Q: The target is an HTH LytTR-type domain-containing protein from Eubacteriales, or possibly one domain of it: MGECKLLIKENEGILVCGNSTRVARIRVRDINYISCDNRIITIHTDGFQDSFYGKIGEVYNVLKGYGFEYVNESEIVNIMKIRKMHTNYVVLHEETELICSKTCKHRVRELMWN

The starting minibinder is: NNEEENEDDSPEARRLLRELRRAVKAGDEREAIRLIRAAIEVGADAATILRVLRKNAKTRSLYRSLKRELRRILRQQ

Predicted structure:
Amino acid sequence: MGECKLLIKENEGILVCGNSTRVARIRVRDINYISCDNRIITIHTDGFQDSFYGKIGEVYNVLKGYGFEYVNESEIVNIMKIRKMHTNYVVLHEETELICSKTCKHRVRELMWN
Amino acid sequence: NNEEENEDDSPEARRLLRELRRAVKAGDEREAIRLIRAAIEVGADAATILRVLRKNAKTRSLYRSLKRELRRILRQQ
């Protein structure tokens, strides 16, 4: 699995993930959250997932202006997909629970109020 | 290793996290669950606990099982 390049097509609301052997186009509004496990990035949407080798920090840099924020060191959430926030975790509209770190809580809560 | 500790956690929480690391490395799931609960009760950061599980579990199956138990314990709080 090769490392992917990431970019946003702002006019289309599309995240493009690709390298010389593959390319994927993912609607930003469909993304629920992103996870990272051993350098494998997984973009979670309703109904499908896309995985590639990469760094979660690069994904964050591309998505941070579109309502995405860390919930912990290995997961980034689409704020618009959060249904409810608890003291130590968030619940998404599709019912996924993501553990939220002490250091991320303030920013996630702030973004939910805006 | 020191990156698995949070300077904001109490000395008791840090000690429990070190014990948790050992139990997770040993694959002792029952002891790990006991230590997760104890760490949460003394206020350890849940994301720090998750990091210990992720970094030290020898199999992904153990990691996923303990992550599920951590979520369960947090819901009980």

A: Every structure and outcome here comes from prediction, and none has been measured.

Q: Is the R51A variant a weaker or stronger partner for the target?

A: Apparently neither, by prediction. In the binder's third helix, Arg51 packs and forms a salt bridge with target Glu73, while alanine makes no steady contact. Binder Arg54 also pairs with Glu73, which may cushion the loss. The starting design remains the current lead.

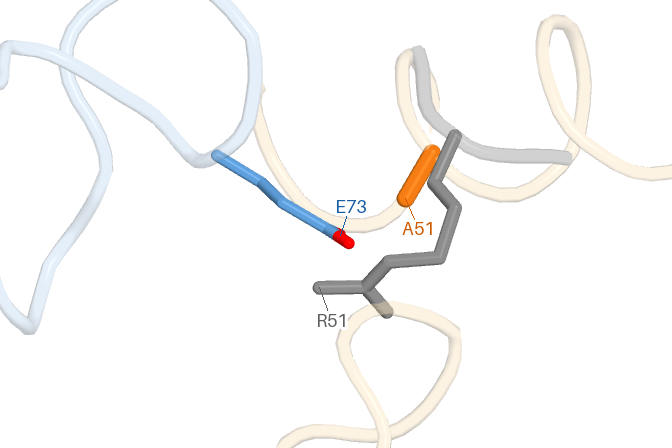
R51A beside target Glu73, with the old side chain gray, the new one orange and target residues blue. These views use one predicted model apiece and draw its polar contacts as dashes; the discussion ignores those that don't recur across predictions.

Q: Does R51K+K67R cost us anything in binding to the target?

A: No, it gains predicted binding and becomes the current lead. Binder Lys51 stays positive, keeping the packing and salt bridge with target Glu73. In the binder's fourth helix, Arg67 gives up lysine's salt bridge to target Glu75. These contacts don't explain the gain.

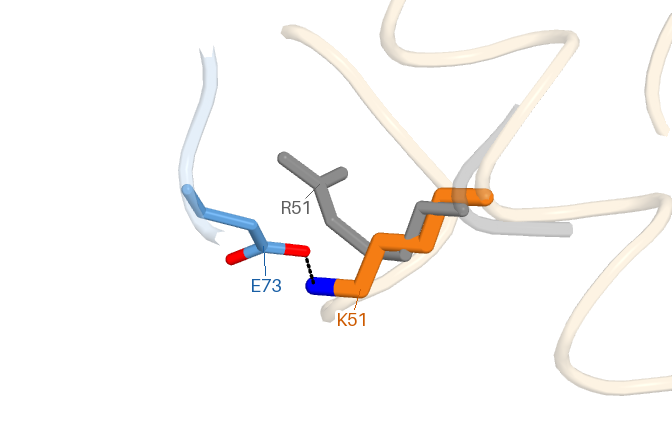
R51K with target Glu73.

Q: Tell me whether the A46Y variant gains or loses affinity for the target.

A: It loses predicted affinity and is dropped. Ala46, in the binder's third helix, packs against target Asn88. With tyrosine, no reliable complex is predicted, perhaps because the ring lacks room.

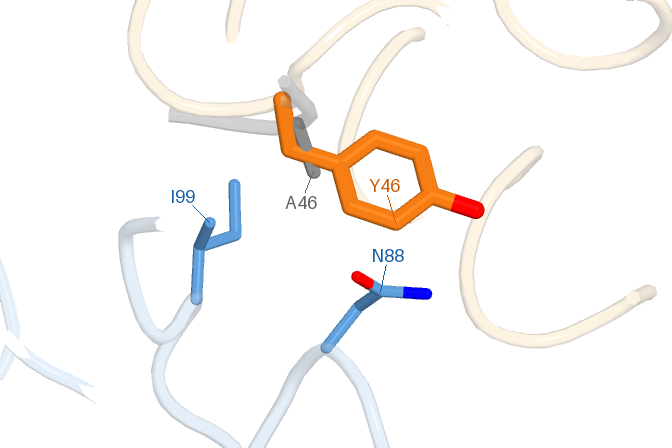
A46Y with target Asn88 and Ile99.

Q: Would the L70V+R75W variant bind the target less well than the current lead?

A: Yes, far less well in the model, so the lead stays. In the binder's fourth helix, Leu70 rests on target Ile99 and Arg75 pairs with target Glu97. The variant's placement is uncertain. Valine is shorter and tryptophan uncharged, so either could be responsible.

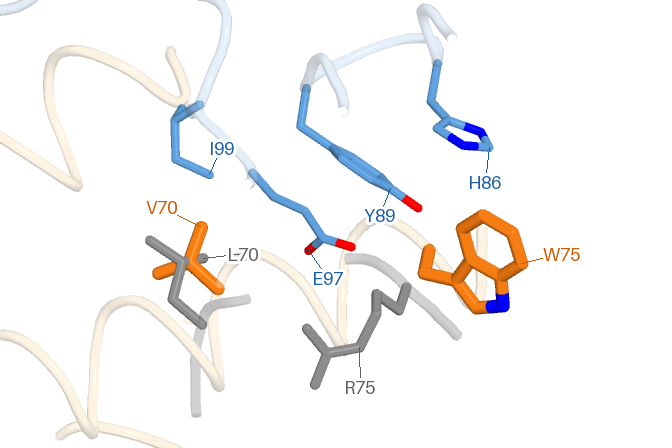
R75W and L70V with target His86, Tyr89, Glu97 and Ile99.

Q: Does the R75P variant bind the target less or more avidly than the current lead?

A: Much less avidly, the prediction says, and it is discarded. No convincing bound arrangement emerges. Proline cannot replace binder Arg75's salt bridge to target Glu97, and it may also distort the helix's end.

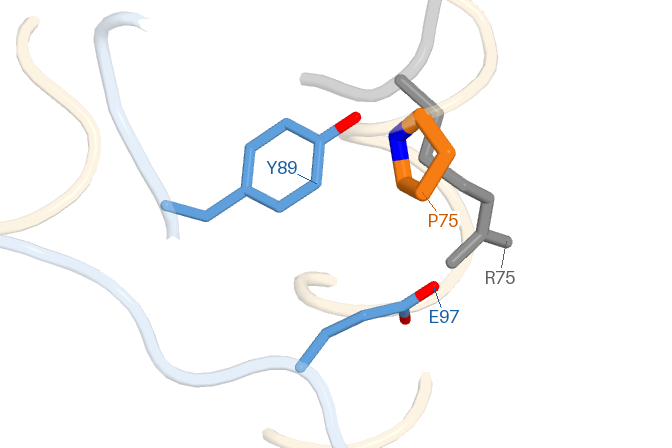
R75P with target Tyr89 and Glu97.

Q: Is the L50N+L74F variant a weaker or stronger partner?

A: Far weaker, the model suggests, so neither replacement stays. Binder Leu50, in the third helix, packs on target Ile99, while binder Leu74, in the fourth, covers target Asn88, Tyr89 and Ile99. The variant cannot be placed with confidence. Polar asparagine may suit Ile99 poorly, or phenylalanine may fit badly.

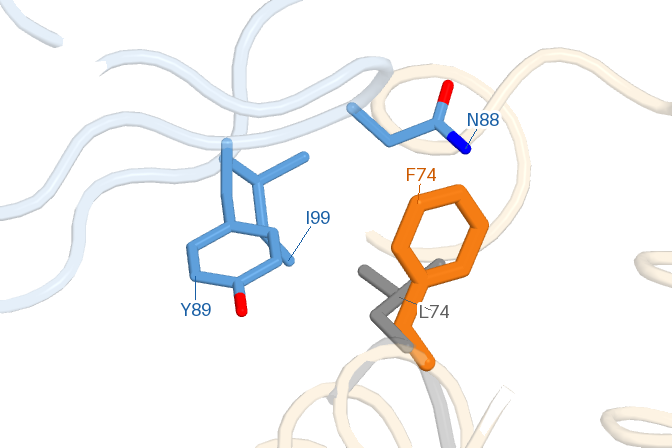
L74F, laid onto the earlier design's pose, with target Asn88, Tyr89 and Ile99.

Q: Does D9E+L74M cost us anything in binding?

A: Yes, much predicted binding is lost, and the lead is unchanged. Asp9, in a binder loop, forms a salt bridge with target Lys102. Glutamate keeps the charge and methionine keeps binder position 74 hydrophobic, yet no dependable complex appears. Reach or shape may matter at either site.

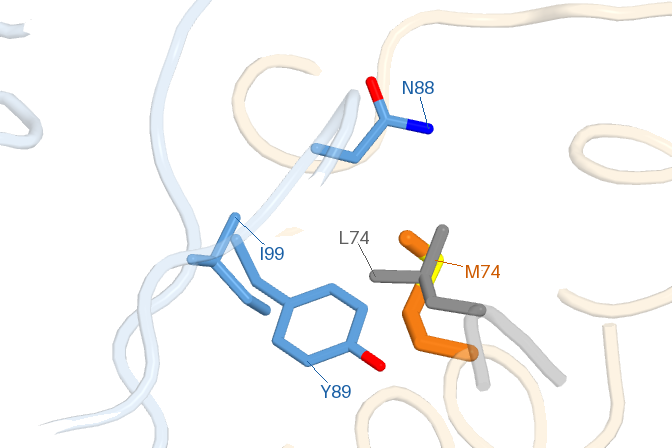
L74M with target Asn88, Tyr89 and Ile99.

Q: Tell me whether the A47Y+L74V variant gains or loses affinity.

A: It loses a great deal of computed affinity and is set aside. Ala47, in the binder's third helix, lies against target Ser101. The new geometry is uncertain, but tyrosine might crowd that loop, and valine might fall short of the surface binder Leu74 covers.

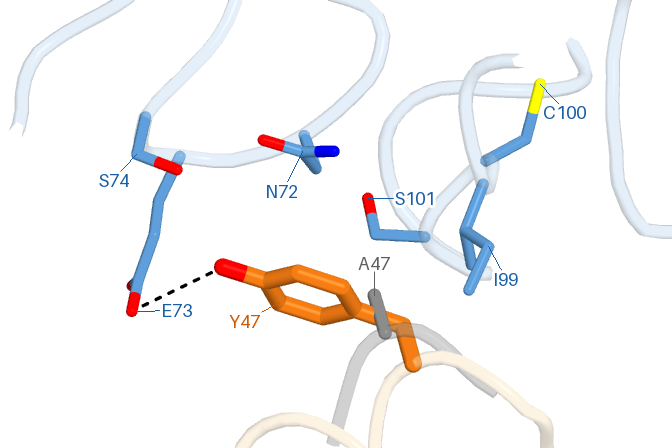
A47Y with target Asn72, Glu73, Ser74, Ile99, Cys100 and Ser101.

Q: Would the A46V+L50M variant bind less well than the current lead?

A: Yes, far less well by prediction, so the lead stands. Binder Ala46 and Leu50 touch target Asn88 and Ile99 respectively, and the variant finds no reliable position. Valine, like tyrosine earlier, may be too large at 46, though methionine could also contribute.

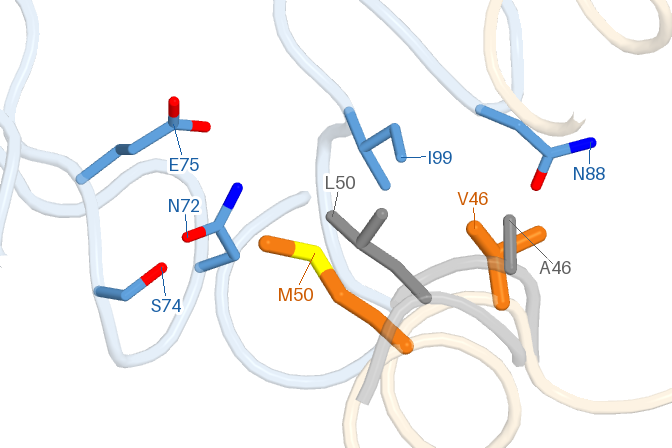
L50M and A46V with target Asn72, Ser74, Glu75, Asn88 and Ile99.

Q: Does the G43E variant bind less or more avidly than the current lead?

A: More avidly in the model, and it takes the lead. This binder loop position hydrogen-bonds through its backbone to target Lys102, both before and after. No new contact explains the gain, though a negative charge near that lysine may help.

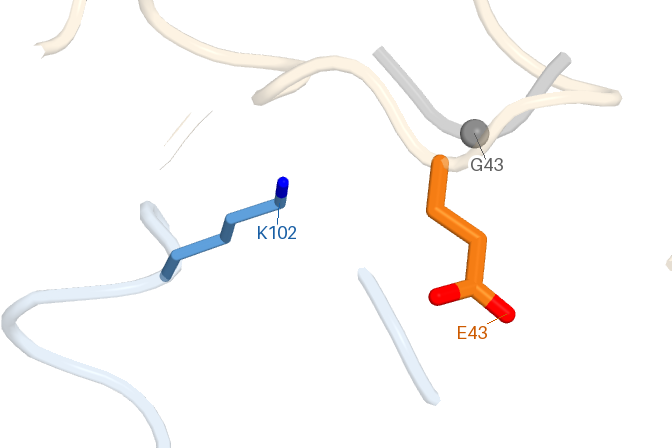
G43E with target Lys102.

Q: Is the N6H+K51Y variant a weaker or stronger partner?

A: Apparently neither, as modelled, so it is not kept. Binder loop residue Asn6 only grazes target Thr103, whereas histidine hydrogen-bonds to it and packs on target Lys102. Binder Tyr51 loses lysine's salt bridge to target Glu73. The effects may cancel, or both may be minor.

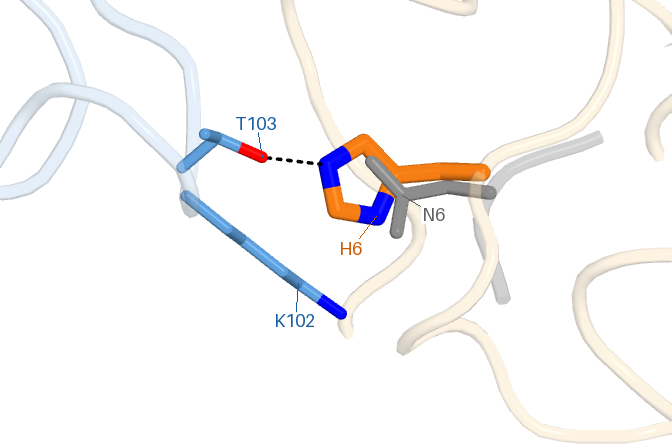
N6H with target Lys102 and Thr103.

Q: Does K55R+R71L cost us anything in binding?

A: No, predicted binding improves, making this the current lead. Position 55, in the binder's third helix, has no steady contact either way. In the fourth, Arg71 just brushes target Glu97, but leucine packs against target Tyr89, Glu97 and Ile99. That largely nonpolar packing is a plausible cause, though it is not isolated. Binder Arg54 also trades a salt bridge with target Asp37 for a hydrogen bond to target Ser74, and binder Arg67 hydrogen-bonds to Glu97's backbone.

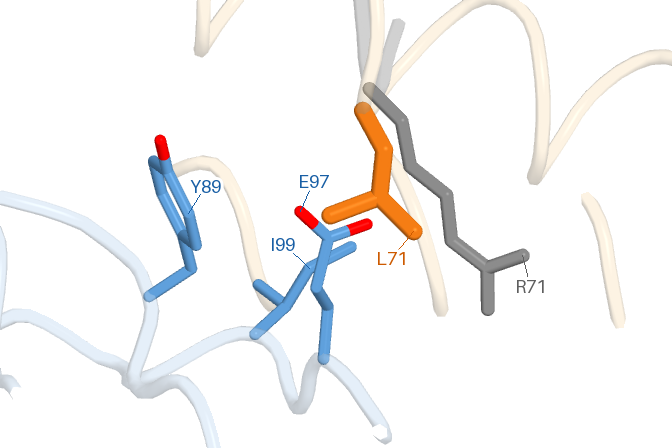
R71L with target Tyr89, Glu97 and Ile99.

Q: Tell me whether the R67K+L74M variant gains or loses affinity.

A: It loses modelled affinity and is not adopted. Binder Lys67 exchanges arginine's hydrogen bond to the backbone of target Glu97 for a salt bridge with target Glu75. Binder Met74 touches the same residues as leucine. Farther off, binder Glu43 and Asp45 lose their hydrogen bonds to target Lys102, which may account for the decline.

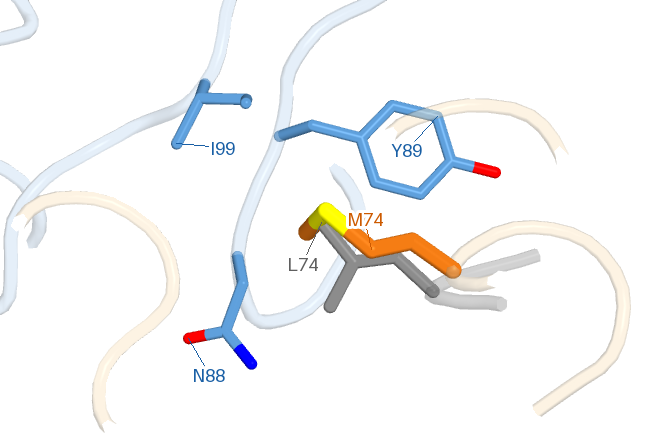
L74M with target Asn88, Tyr89 and Ile99.

Q: Would the A47G variant bind less well than the current lead?

A: No, it is expected to bind better, and becomes the lead. Binder Ala47 packs on target Ser101, while glycine only skims Ser101 and Ile99. Removing the methyl may let the helix settle differently: binder Leu50 now meets target Asn72, and binder Arg55 pairs with target Glu73. Binder Arg54 and Arg67 do lose their hydrogen bonds to target Ser74 and Glu97.

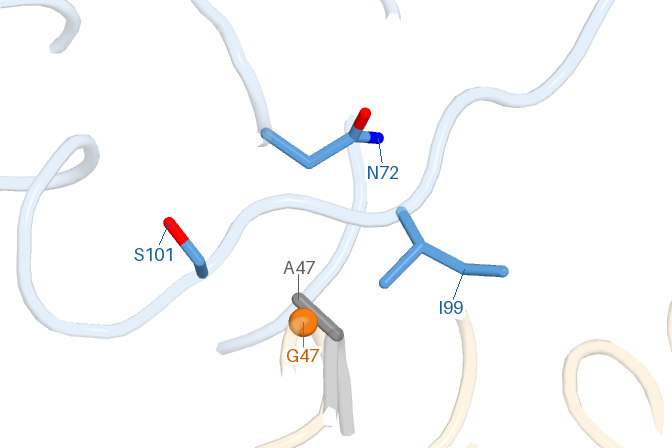
A47G with target Asn72, Ile99 and Ser101.

Q: Does the L71N variant bind less or more avidly than the current lead?

A: Far less avidly, by prediction, so leucine stays. Binder Leu71 spans target Tyr89, Glu97 and Ile99, but asparagine touches only Ile99. This single replacement suggests that the patch needs a nonpolar side chain.

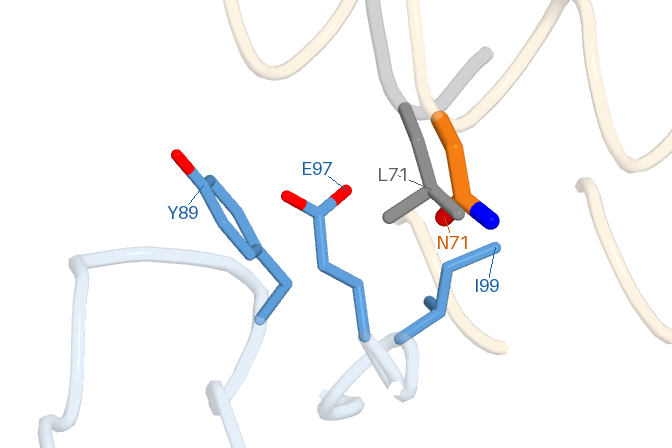
L71N with target Tyr89, Glu97 and Ile99.

Q: Is the I33V+L50Y variant a weaker or stronger partner?

A: Stronger, it appears from the model, and both replacements are kept. Position 33, in the binder's second helix, has no steady target contact before or after. Binder Tyr50 retains leucine's packing on target Asn72 and Ile99 and adds packing and a hydrogen bond with target Glu75. A ring with a polar tip suits this mixed surface, making it the likelier contributor. Binder Arg54 and Arg67 also regain their hydrogen bonds.

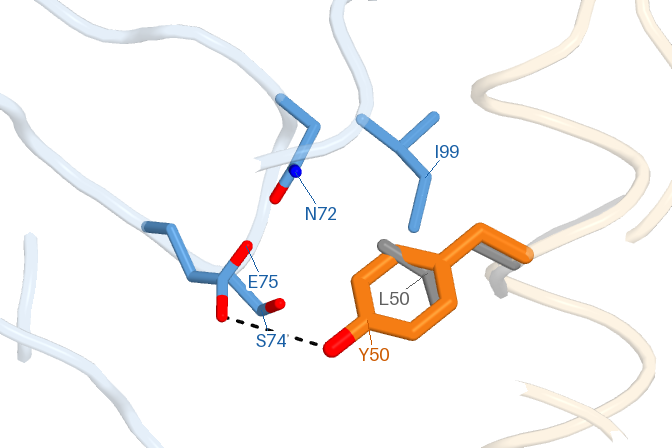
L50Y with target Asn72, Ser74, Glu75 and Ile99.

Q: Which design is best overall?

A: That last variant, which carries I33V+G43E+A47G+L50Y+R51K+K55R+K67R+R71L. It is predicted to bind far better than the start, with a confidently modelled interface: NNEEENEDDSPEARRLLRELRRAVKAGDEREAVRLIRAAIEVEADAGTIYKVLRRNAKTRSLYRSLRRELLRILRQQ

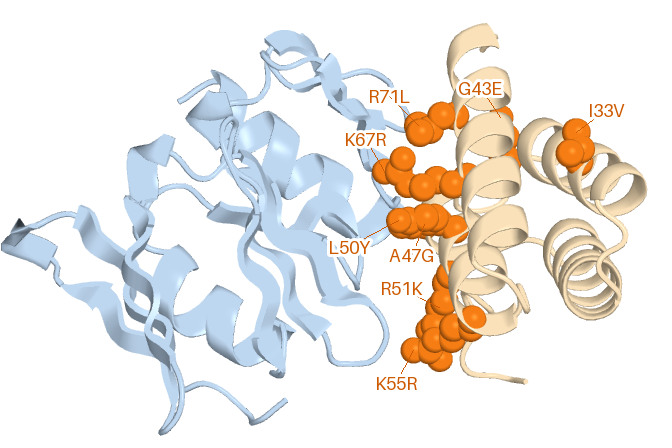
The final complex, with the target pale blue, the binder pale orange and side chains that differ from the start as orange spheres.

Q: What does this target want from a binder?

A: The predictions favor hydrophobic packing over the target's Tyr89 and Ile99, supplied by binder Leu70, Leu71 and Leu74, with binder Tyr50 reaching from Ile99 to Glu75. They favor small residues at binder positions 46 and 47, with alanine at 46 and glycine at 47.

Around that core, they favor complementary charges. Binder Lys51, Arg54 and Arg55 face target Glu73, although position 51 appears dispensable. Binder Arg60 pairs with target Asp37, and binder Arg67 and Arg75 engage target Glu97. The acidic binder residues Asp9, Glu43 and Asp45 gather at target Lys102, the latter two using hydrogen bonds that involve backbone.

The predictions argue against tyrosine at binder position 46, asparagine at 71 and proline at 75. Every variant replacing binder Leu74 also fares worse, though always with a second replacement, so keeping that leucine is the cautious choice.